Side chain replacements in a minibinder against a RES/Xre antitoxin

The target is the antitoxin of a type II RES/Xre toxin-antitoxin system from Chitinibacteraceae.

Target sequence: MTKAAVLPTSRHAVPNVAGVSRLRGLADQLGRATPGARIELIRAGMPAELVGDIAEAFDISKQQVYGVLHIPASTGARLTKENKTLGVAESERVARIVEITRAAVEAFGDERKAKRWLTSPSRSFNGATPFSMLDTEIGAQEVRRVLVVIQYGGVF

Starting binder sequence: SIPTEEEMKQKRKELKKAFYDLLDEYDEKGISDFDILQPKVTKILKDIGVEQSASANNIILEAFVFVKNN

This is the structural model for those sequences.
Amino acid sequence: MTKAAVLPTSRHAVPNVAGVSRLRGLADQLGRATPGARIELIRAGMPAELVGDIAEAFDISKQQVYGVLHIPASTGARLTKENKTLGVAESERVARIVEITRAAVEAFGDERKAKRWLTSPSRSFNGATPFSMLDTEIGAQEVRRVLVVIQYGGVF
Amino acid sequence: SIPTEEEMKQKRKELKKAFYDLLDEYDEKGISDFDILQPKVTKILKDIGVEQSASANNIILEAFVFVKNN
């Protein structure tokens, strides 16, 4: 049993429990933050360990996460091993992933379904996954637009 | 005229029922065939009075199929 930390703190259970708590802590922190506080979190740099946490949370490969963050896998692995933070651009993309996950949870009313939707190929994205669209702001805006339409339809 | 908040709530309730009834009808055979369902979904949306663009209707259909299957 390992109880995982609330970010920026850490701290128990199966290997993925620490990662789940860390990512959930970050999501809570970003959700409560003023815009100024959010900017400071991004500028401070988010832990590189979050790549593995996101991969486990979404049941996808680290390579898929690195692709969205625009980090070479070797760079991401080194930063993680050295217990270092991501750069500002990558940290902003982590914040984007978190924000859009919260929007998907709102649209589907269910965290598990939201994460599964984000990682499932979709006709709305020409066979790409919504998660894969988050590497650009234009892609992220398309995911946001589709989520608004889903909420309008009252799907859940 | 613009539907009231209460009218929209009722329309969404009717929509949800109609969609899941449709998907249940085609569950064993037709649920995986998006092209068969699309015109039926478009008609439901039109009849209830919440039809959007064709692209929005397709997004809504795909989301209902996703929820049904997951």
């Amino acid at each position: 049993m390992t109880k995982a930390a609330v970010l920026p703190t850490s701290r128990h259970a199966v290997p993925n429990v620490a990662g789940v708590s860390r990512l959930r802590g970050l999501a809570d922190q970003l959700g409560r933050a003023t815009p100024g506080a959010r900017i400071e979190l991004i500028r401070a740099g988010m832990p590189a360990e979050l790549v593995g946490d996101i991969a486990e949370a979404f049941d996808i490969s680290k390579q898929q996460v690195y692709g969205v963050l625009h980090i070479p896998a070797s760079t991401g692995a080194r930063l993680t091993k050295e217990n270092k933070t991501l750069g500002v651009a990558e940290s902003e993309r982590v914040a984007r992933i978190v924000e859009i996950t919260r929007a998907a949870v709102e649209a589907f009313g269910d965290e598990r379904k939201a994460k599964r939707w984000l990682t499932s190929p979709s006709r709305s994205f020409n066979g790409a996954t919504p998660f894969s669209m988050l590497d650009t702001e234009i892609g992220a805006q398309e995911v946001r637009r589709v989520l608004v339409v889903i909420q309008y339809g009252g799907v859940f | 005229s613009i539907p009231t908040e209460e009218e929209m709530k009722q329309k969404r309730k009717e929509l949800k029922k109609a969609f899941y009834d449709l998907l249940d009808e085609y569950d064993e055979k037709g649920i995986s065939d998006f092209d068969i369902l699309q015109p039926k979904v478009t008609k439901i949306l039109k009849d209830i009075g919440v039809e959007q663009s064709a692209s929005a209707n397709n997004i809504i259909l795909e989301a209902f199929v996703f929820v049904k299957n997951n």

All structures and binding effects described here are computed, not measured.

The first step changes the binder's isoleucine 59 to threonine and glutamate 62 to tyrosine, and the pair is predicted to be severely damaging. Both sit in the binder's third helix, where Ile59 lies against target Val146 and Val149, and Glu62 hydrogen bonds to the target loop from Ser122 to Ser124. The variant has no reliable bound structure, so its contacts cannot be read. The starting design remains the parent sequence.

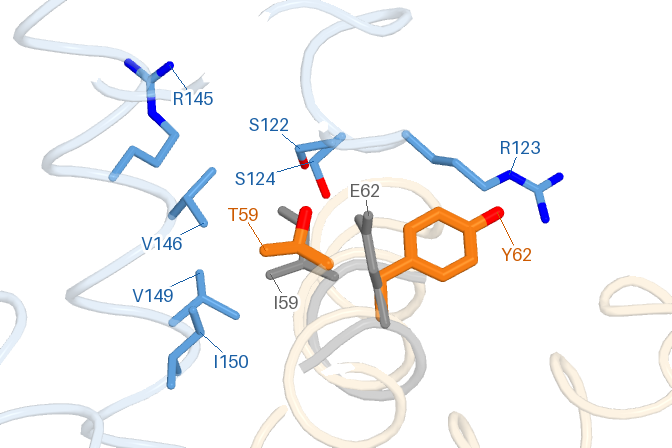
Binder isoleucine 59 to threonine and glutamate 62 to tyrosine near target Ser122 to Ser124, Val146 and Val149, with old side chains gray, new ones orange and target residues blue. In every panel, a dashed line is a polar contact in that particular model; only those that persist from model to model count as bonds in the text.

With isoleucine 60 to leucine, in the same helix, predicted affinity is higher. Isoleucine touches target Val149 and Gly153. Leucine keeps only Val149, but the neighboring binder Ile59 now also reaches target Ile150. Moving the side chain's branch away from the backbone may let the helix settle better on this hydrophobic patch. Leu60 joins the parent sequence.

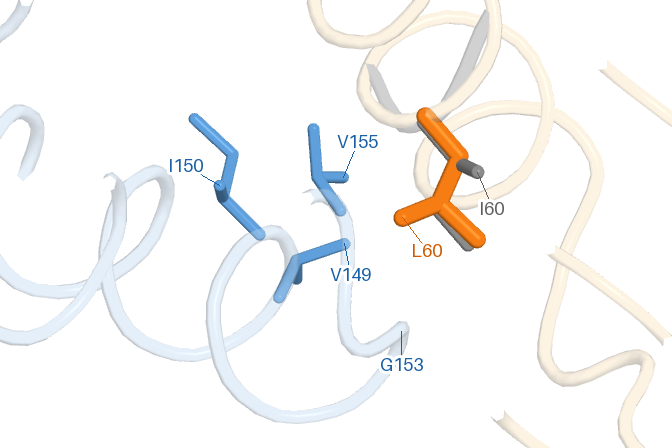
Isoleucine 60 to leucine, with target Val149, Ile150, Gly153 and Val155.

Alanine 56 to aspartate and asparagine 57 to leucine, also in the third helix, are together predicted to be advantageous. Asp56 keeps alanine's contact with target Val149, adds Val155 and forms a salt bridge with Arg145. Asn57 has no lasting partner, whereas Leu57 meets Phe156, the target's terminal residue. Leu15, Phe19 and Tyr20 of the binder's first helix also gather around that ring, while contacts with target Tyr152 fall away. Either the charge pair or the ring's new surroundings could explain the gain, and both replacements are carried forward.

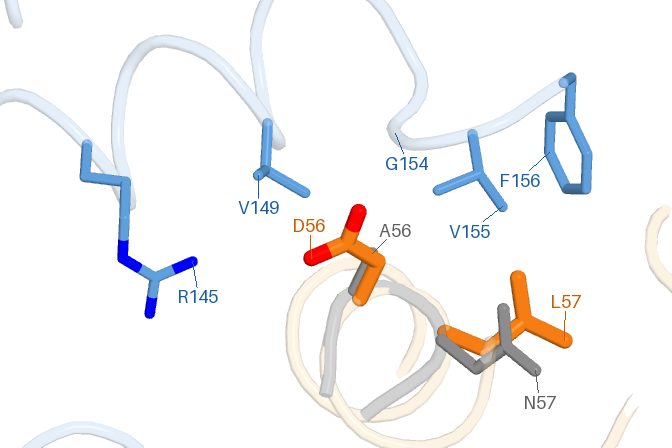
Alanine 56 to aspartate and asparagine 57 to leucine, with target Arg145, Val149, Val155 and Phe156.

The variant with lysine 16 to histidine and leucine 60 to methionine is expected to be a weaker binder than the parent sequence. In the first helix, His16 touches target Phe156 just as lysine does. Leu60 by now contacts target Val149, Ile150, Gly153 and Phe156, and methionine misses Ile150. The more flexible chain may fit less snugly, though histidine could also contribute. Neither is kept.

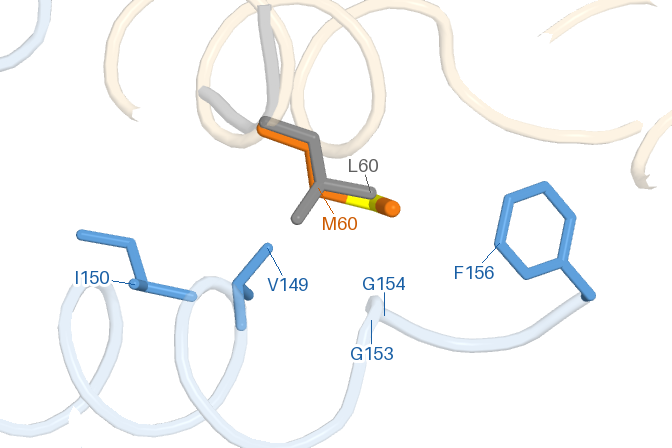
Leucine 60 to methionine, with target Val149, Ile150, Gly153 and Phe156.

Predicted affinity is lower with leucine 15 to lysine and aspartate 56 to glutamine. Neutral Gln56 hydrogen bonds to the backbone of target Val155 but gives up the Arg145 salt bridge. Lys15 still touches target Phe156, bringing a charge into a largely hydrophobic cluster, and binder Tyr20 leaves the ring. Either change could outweigh the few contacts gained nearby, and the pair is discarded.

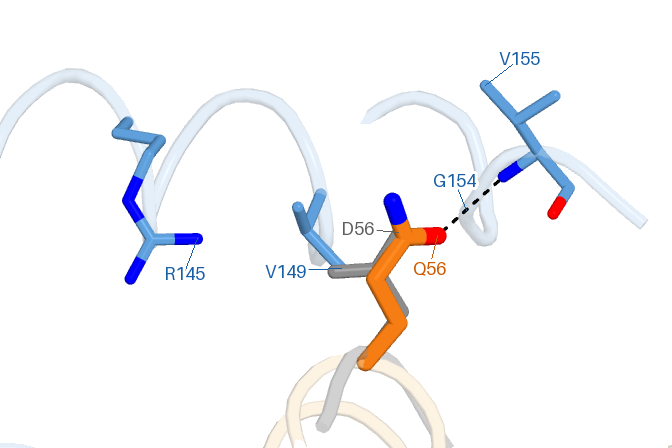
Aspartate 56 to glutamine, with target Arg145, Val149 and Val155.

Arginine 12 to alanine and phenylalanine 19 to methionine, both in the first helix, are predicted to be highly damaging. Arg12 only grazes target Val155 and Phe156, while Phe19 rests on Phe156. Neither new residue holds a contact, the binder shifts, and its Leu15, Lys16 and Tyr20 also lose Phe156. The helix appears to have let go of the target's tail, and the parent sequence stands.

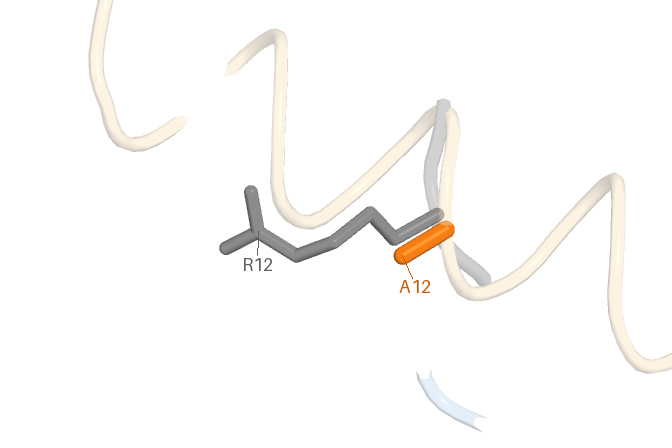
Arginine 12 to alanine, with the old binder overlaid on the new pose and no target residue near enough to draw.

Glutamate 62 to valine, on its own, gives a much lower predicted affinity and is dropped. Glutamate hydrogen bonds to target Ser122 and Ser124 and to the backbone of Arg123 and Ser124. A carboxylate suits such a loop because its oxygens can accept bonds from both hydroxyls and backbone amides. Short, nonpolar valine merely brushes the loop, and some distant contacts with target Val155 and Phe156 disappear as well.

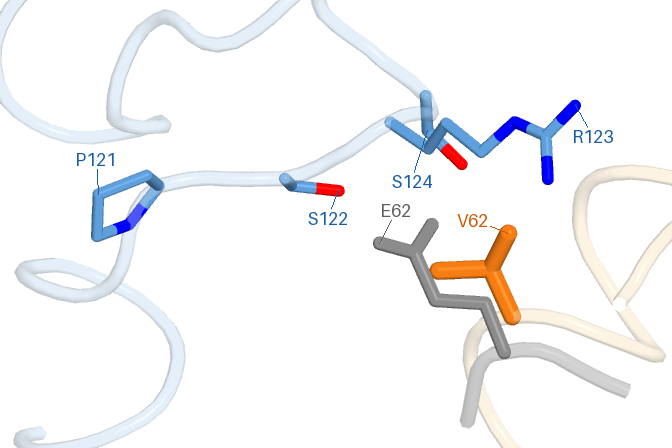
Glutamate 62 to valine, with target Pro121 through Ser124.

The next step, phenylalanine 34 to glutamine with phenylalanine 66 to aspartate, is expected to make a far weaker binder. Phe34, in the second helix, lies against target Arg123. Phe66, in the third, sits among target Phe108, Lys113, Arg116 and Trp117. No dependable complex is predicted for the variant. Nearby positive charges might seem to invite aspartate, but it probably cannot replace a ring that covers aromatic residues and the hydrocarbon stems of lysine and arginine. The two effects cannot be separated, and both phenylalanines stay.

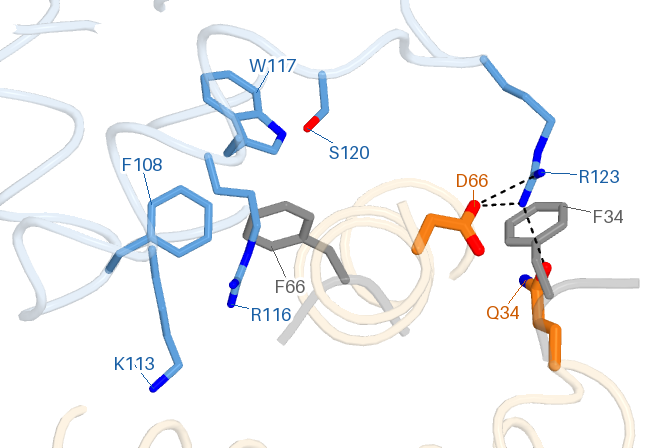
Phenylalanine 34 to glutamine and phenylalanine 66 to aspartate, with target Phe108, Lys113, Arg116, Trp117 and Arg123.

Changing arginine 12 to glutamate and alanine 63 to isoleucine is predicted to be damaging. Glu12 loses arginine's light touch on the target's tail. In the third helix, Ala63 contacts only target Ile150, and isoleucine adds Phe108 and Trp117. However, binder Phe66 loses target Lys113, and binder Val67 loses Phe108. The extra bulk may displace its neighbors, though the charge reversal could matter too. Neither is retained.

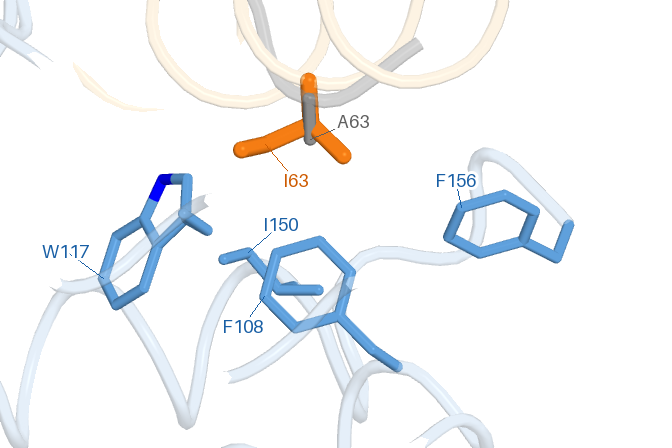
Alanine 63 to isoleucine, with target Phe108, Trp117, Ile150 and Phe156.

Predicted affinity is far lower for phenylalanine 19 to valine with isoleucine 59 to serine. Val19 does not hold target Phe156, and binder Leu15 and Tyr20 lose it too. Ser59 hydrogen bonds to target Ser124 and keeps Val146, but no longer reaches Val149 or Ile150. Both replacements shrink a hydrophobic side chain, which likely leaves gaps, so the parent sequence is unchanged.

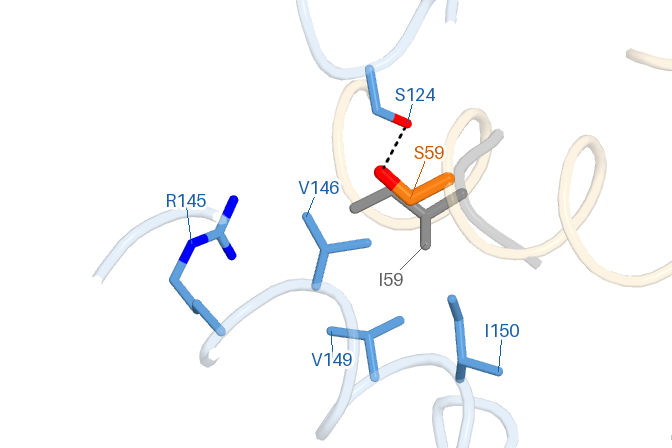
Isoleucine 59 to serine, with target Ser124, Val146, Val149 and Ile150.

Isoleucine 59 to threonine, this time alone, is expected to give a weaker binder and is not kept. Threonine hydrogen bonds to target Ser124 and still touches Val149, but loses Val146 and Ile150. As with serine, the new bond seems a poor trade for hydrophobic coverage. The drop is smaller than in the first step, hinting that Tyr62 added to the damage there, although the parent sequence was different.

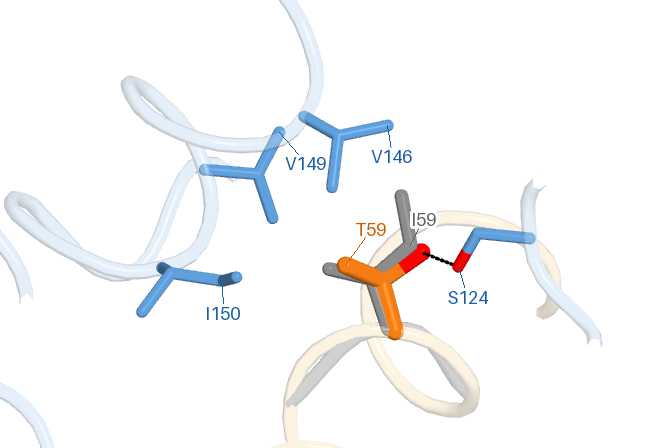
Isoleucine 59 to threonine, with the old binder overlaid on the new pose, beside target Ser124, Val146, Val149 and Ile150.

By itself, phenylalanine 19 to methionine is predicted to be severely damaging. Methionine has no lasting contact with target Phe156, binder Leu15 and Tyr20 again lose that ring, and binder Asp56 comes off target Val155. This replacement therefore causes a large drop even with Arg12 intact. Since valine loses the same contacts, a rigid aromatic ring here probably organizes the pocket for Phe156. Phe19 remains.

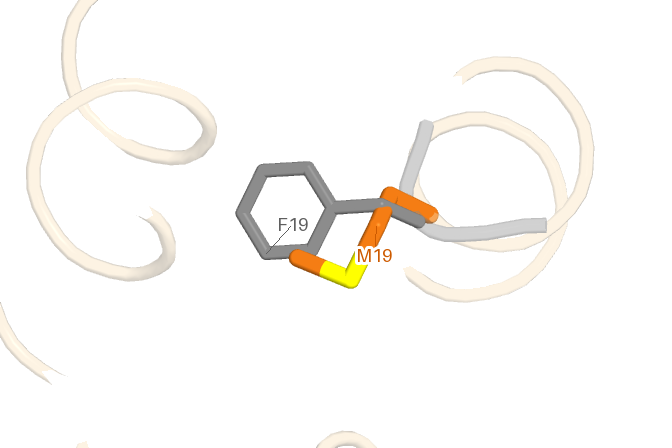
Phenylalanine 19 to methionine, with the old binder overlaid on the new pose and no target residue within drawing range.

Phenylalanine 34 to lysine leaves predicted affinity much lower. An aromatic face can lie comfortably against target Arg123, whereas lysine sets one positive charge beside another. The binder moves, its Asp35 loses a salt bridge to Arg123, and target Phe156 trades binder Leu15 and Phe19 for Ala63 and Val67. Repulsion and the missing ring are both plausible causes, and lysine is set aside.

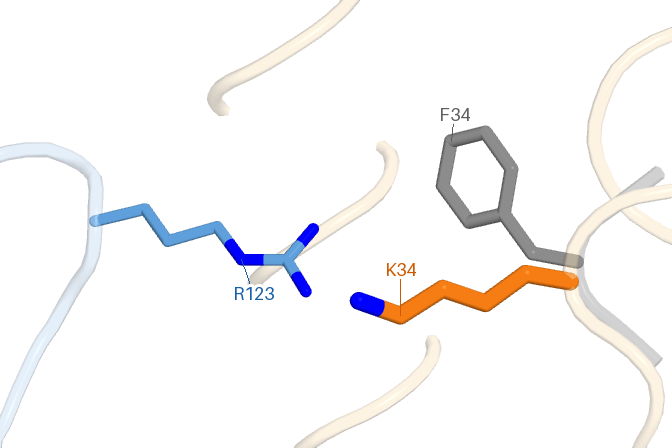
Phenylalanine 34 to lysine, with the old binder overlaid on the new pose, beside target Arg123.

Lysine 29 to methionine with serine 53 to tyrosine is expected to produce a stronger binder. Position 29, in the first helix, has no persistent target contact with either residue. Position 53, in the loop before the third helix, touches target Val155 in both versions, and binder Asp56 gains a hydrogen bond to that valine's backbone. The larger tyrosine may steady the target's tail, but an indirect effect of methionine cannot be excluded. Both enter the parent sequence.

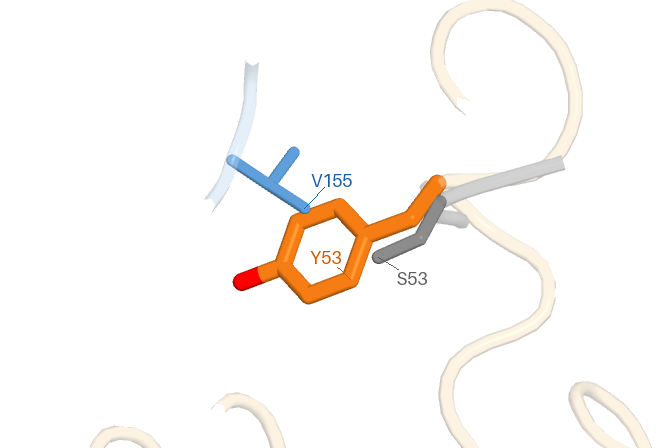
Serine 53 to tyrosine, with target Val155.

Glutamate 62 to lysine and valine 67 to threonine are together predicted to be highly damaging. Lys62 still touches target Arg123, but its amine cannot accept the hydrogen bonds that glutamate takes from the loop. Late in the third helix, Val67 rests on target Phe108, while the more polar threonine only skims Phe108 and Lys113. The earlier valine result makes position 62 the likelier cause. Both are discarded.

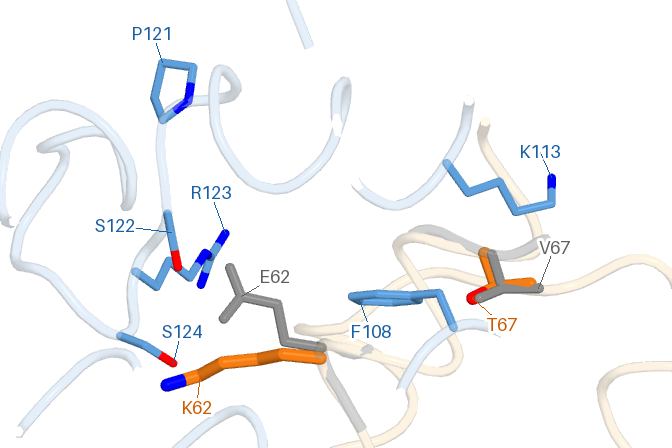
Glutamate 62 to lysine and valine 67 to threonine, with target Phe108, Lys113 and Pro121 through Ser124.

With leucine 15 to phenylalanine and glutamate 62 to glutamine, the design is expected to be a much weaker binder. Gln62 keeps hydrogen bonds to target Ser124 but loses those to Ser122 and the Arg123 backbone, suggesting that glutamate's shape without its carboxylate is not enough. Phe15 contacts target Phe156 as leucine does, yet the ring's other neighbors change, with binder Lys16 and Phe19 giving way to Met8, Arg12 and Val50. Either disturbance could be responsible, and neither replacement is adopted.

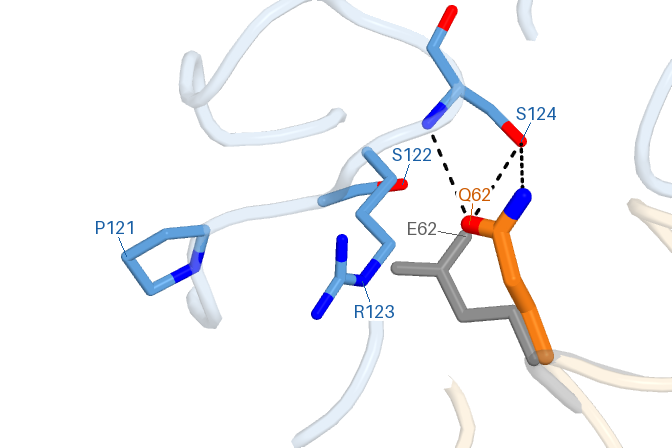
Glutamate 62 to glutamine, with target Pro121 through Ser124.

Aspartate 27 to glutamate with phenylalanine 34 to tyrosine is predicted to be tolerated, leaving modelled affinity about the same. Position 27, in the first helix, stays clear of the target. Tyr34 lies against target Arg123 as phenylalanine does, consistent with the ring being what matters, although binder Arg12 loses a hydrogen bond to the backbone of target Val155. With no clear gain, the parent sequence stays.

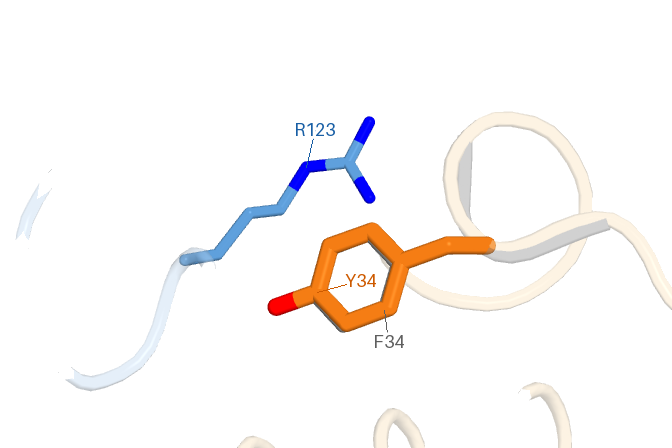
Phenylalanine 34 to tyrosine, with the old binder overlaid on the new pose, beside target Arg123.

The best design overall carries Met29, Tyr53, Asp56, Leu57 and Leu60. It has a confidently modelled interface and is expected to be a far stronger binder than the starting design.

Final binder sequence: SIPTEEEMKQKRKELKKAFYDLLDEYDEMGISDFDILQPKVTKILKDIGVEQYASDLNILLEAFVFVKNN

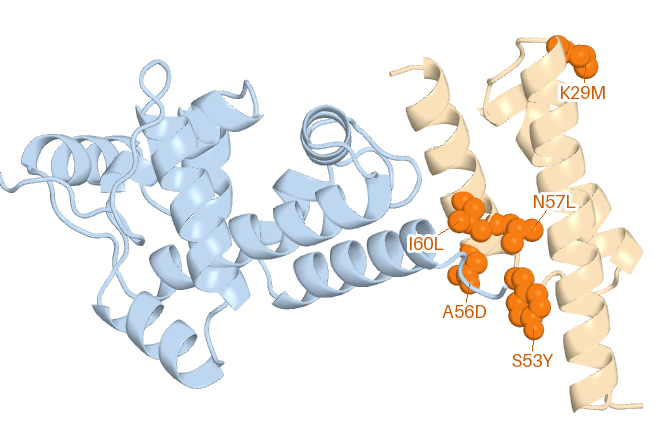
The whole final complex, with the target pale blue, the binder pale orange and side chains that differ from the start as orange spheres.

Against this target, the predictions favor glutamate at binder position 62 for the Ser122 to Ser124 loop, and an aromatic ring at 34, beside Asp35, for Arg123. They favor enclosing the target's terminal Phe156 with Phe19, supported by Leu15, Tyr20 and Leu57. The target's Val146, Val149 and Ile150 patch is best served by isoleucine at 59 and leucine at 60.

Other preferences rest on paired replacements and are less certain. These are Tyr53 and Asp56 near target Val155, and a small residue at 63 with Phe66 and Val67 facing the surface around target Phe108. Asp56 arrives with a salt bridge to target Arg145, though the final model does not retain it.

The predictions argue against a positive charge next to Arg123, losing the carboxylate at 62 or the ring at 19, and trading hydrophobic contact at 59 for a hydrogen bond.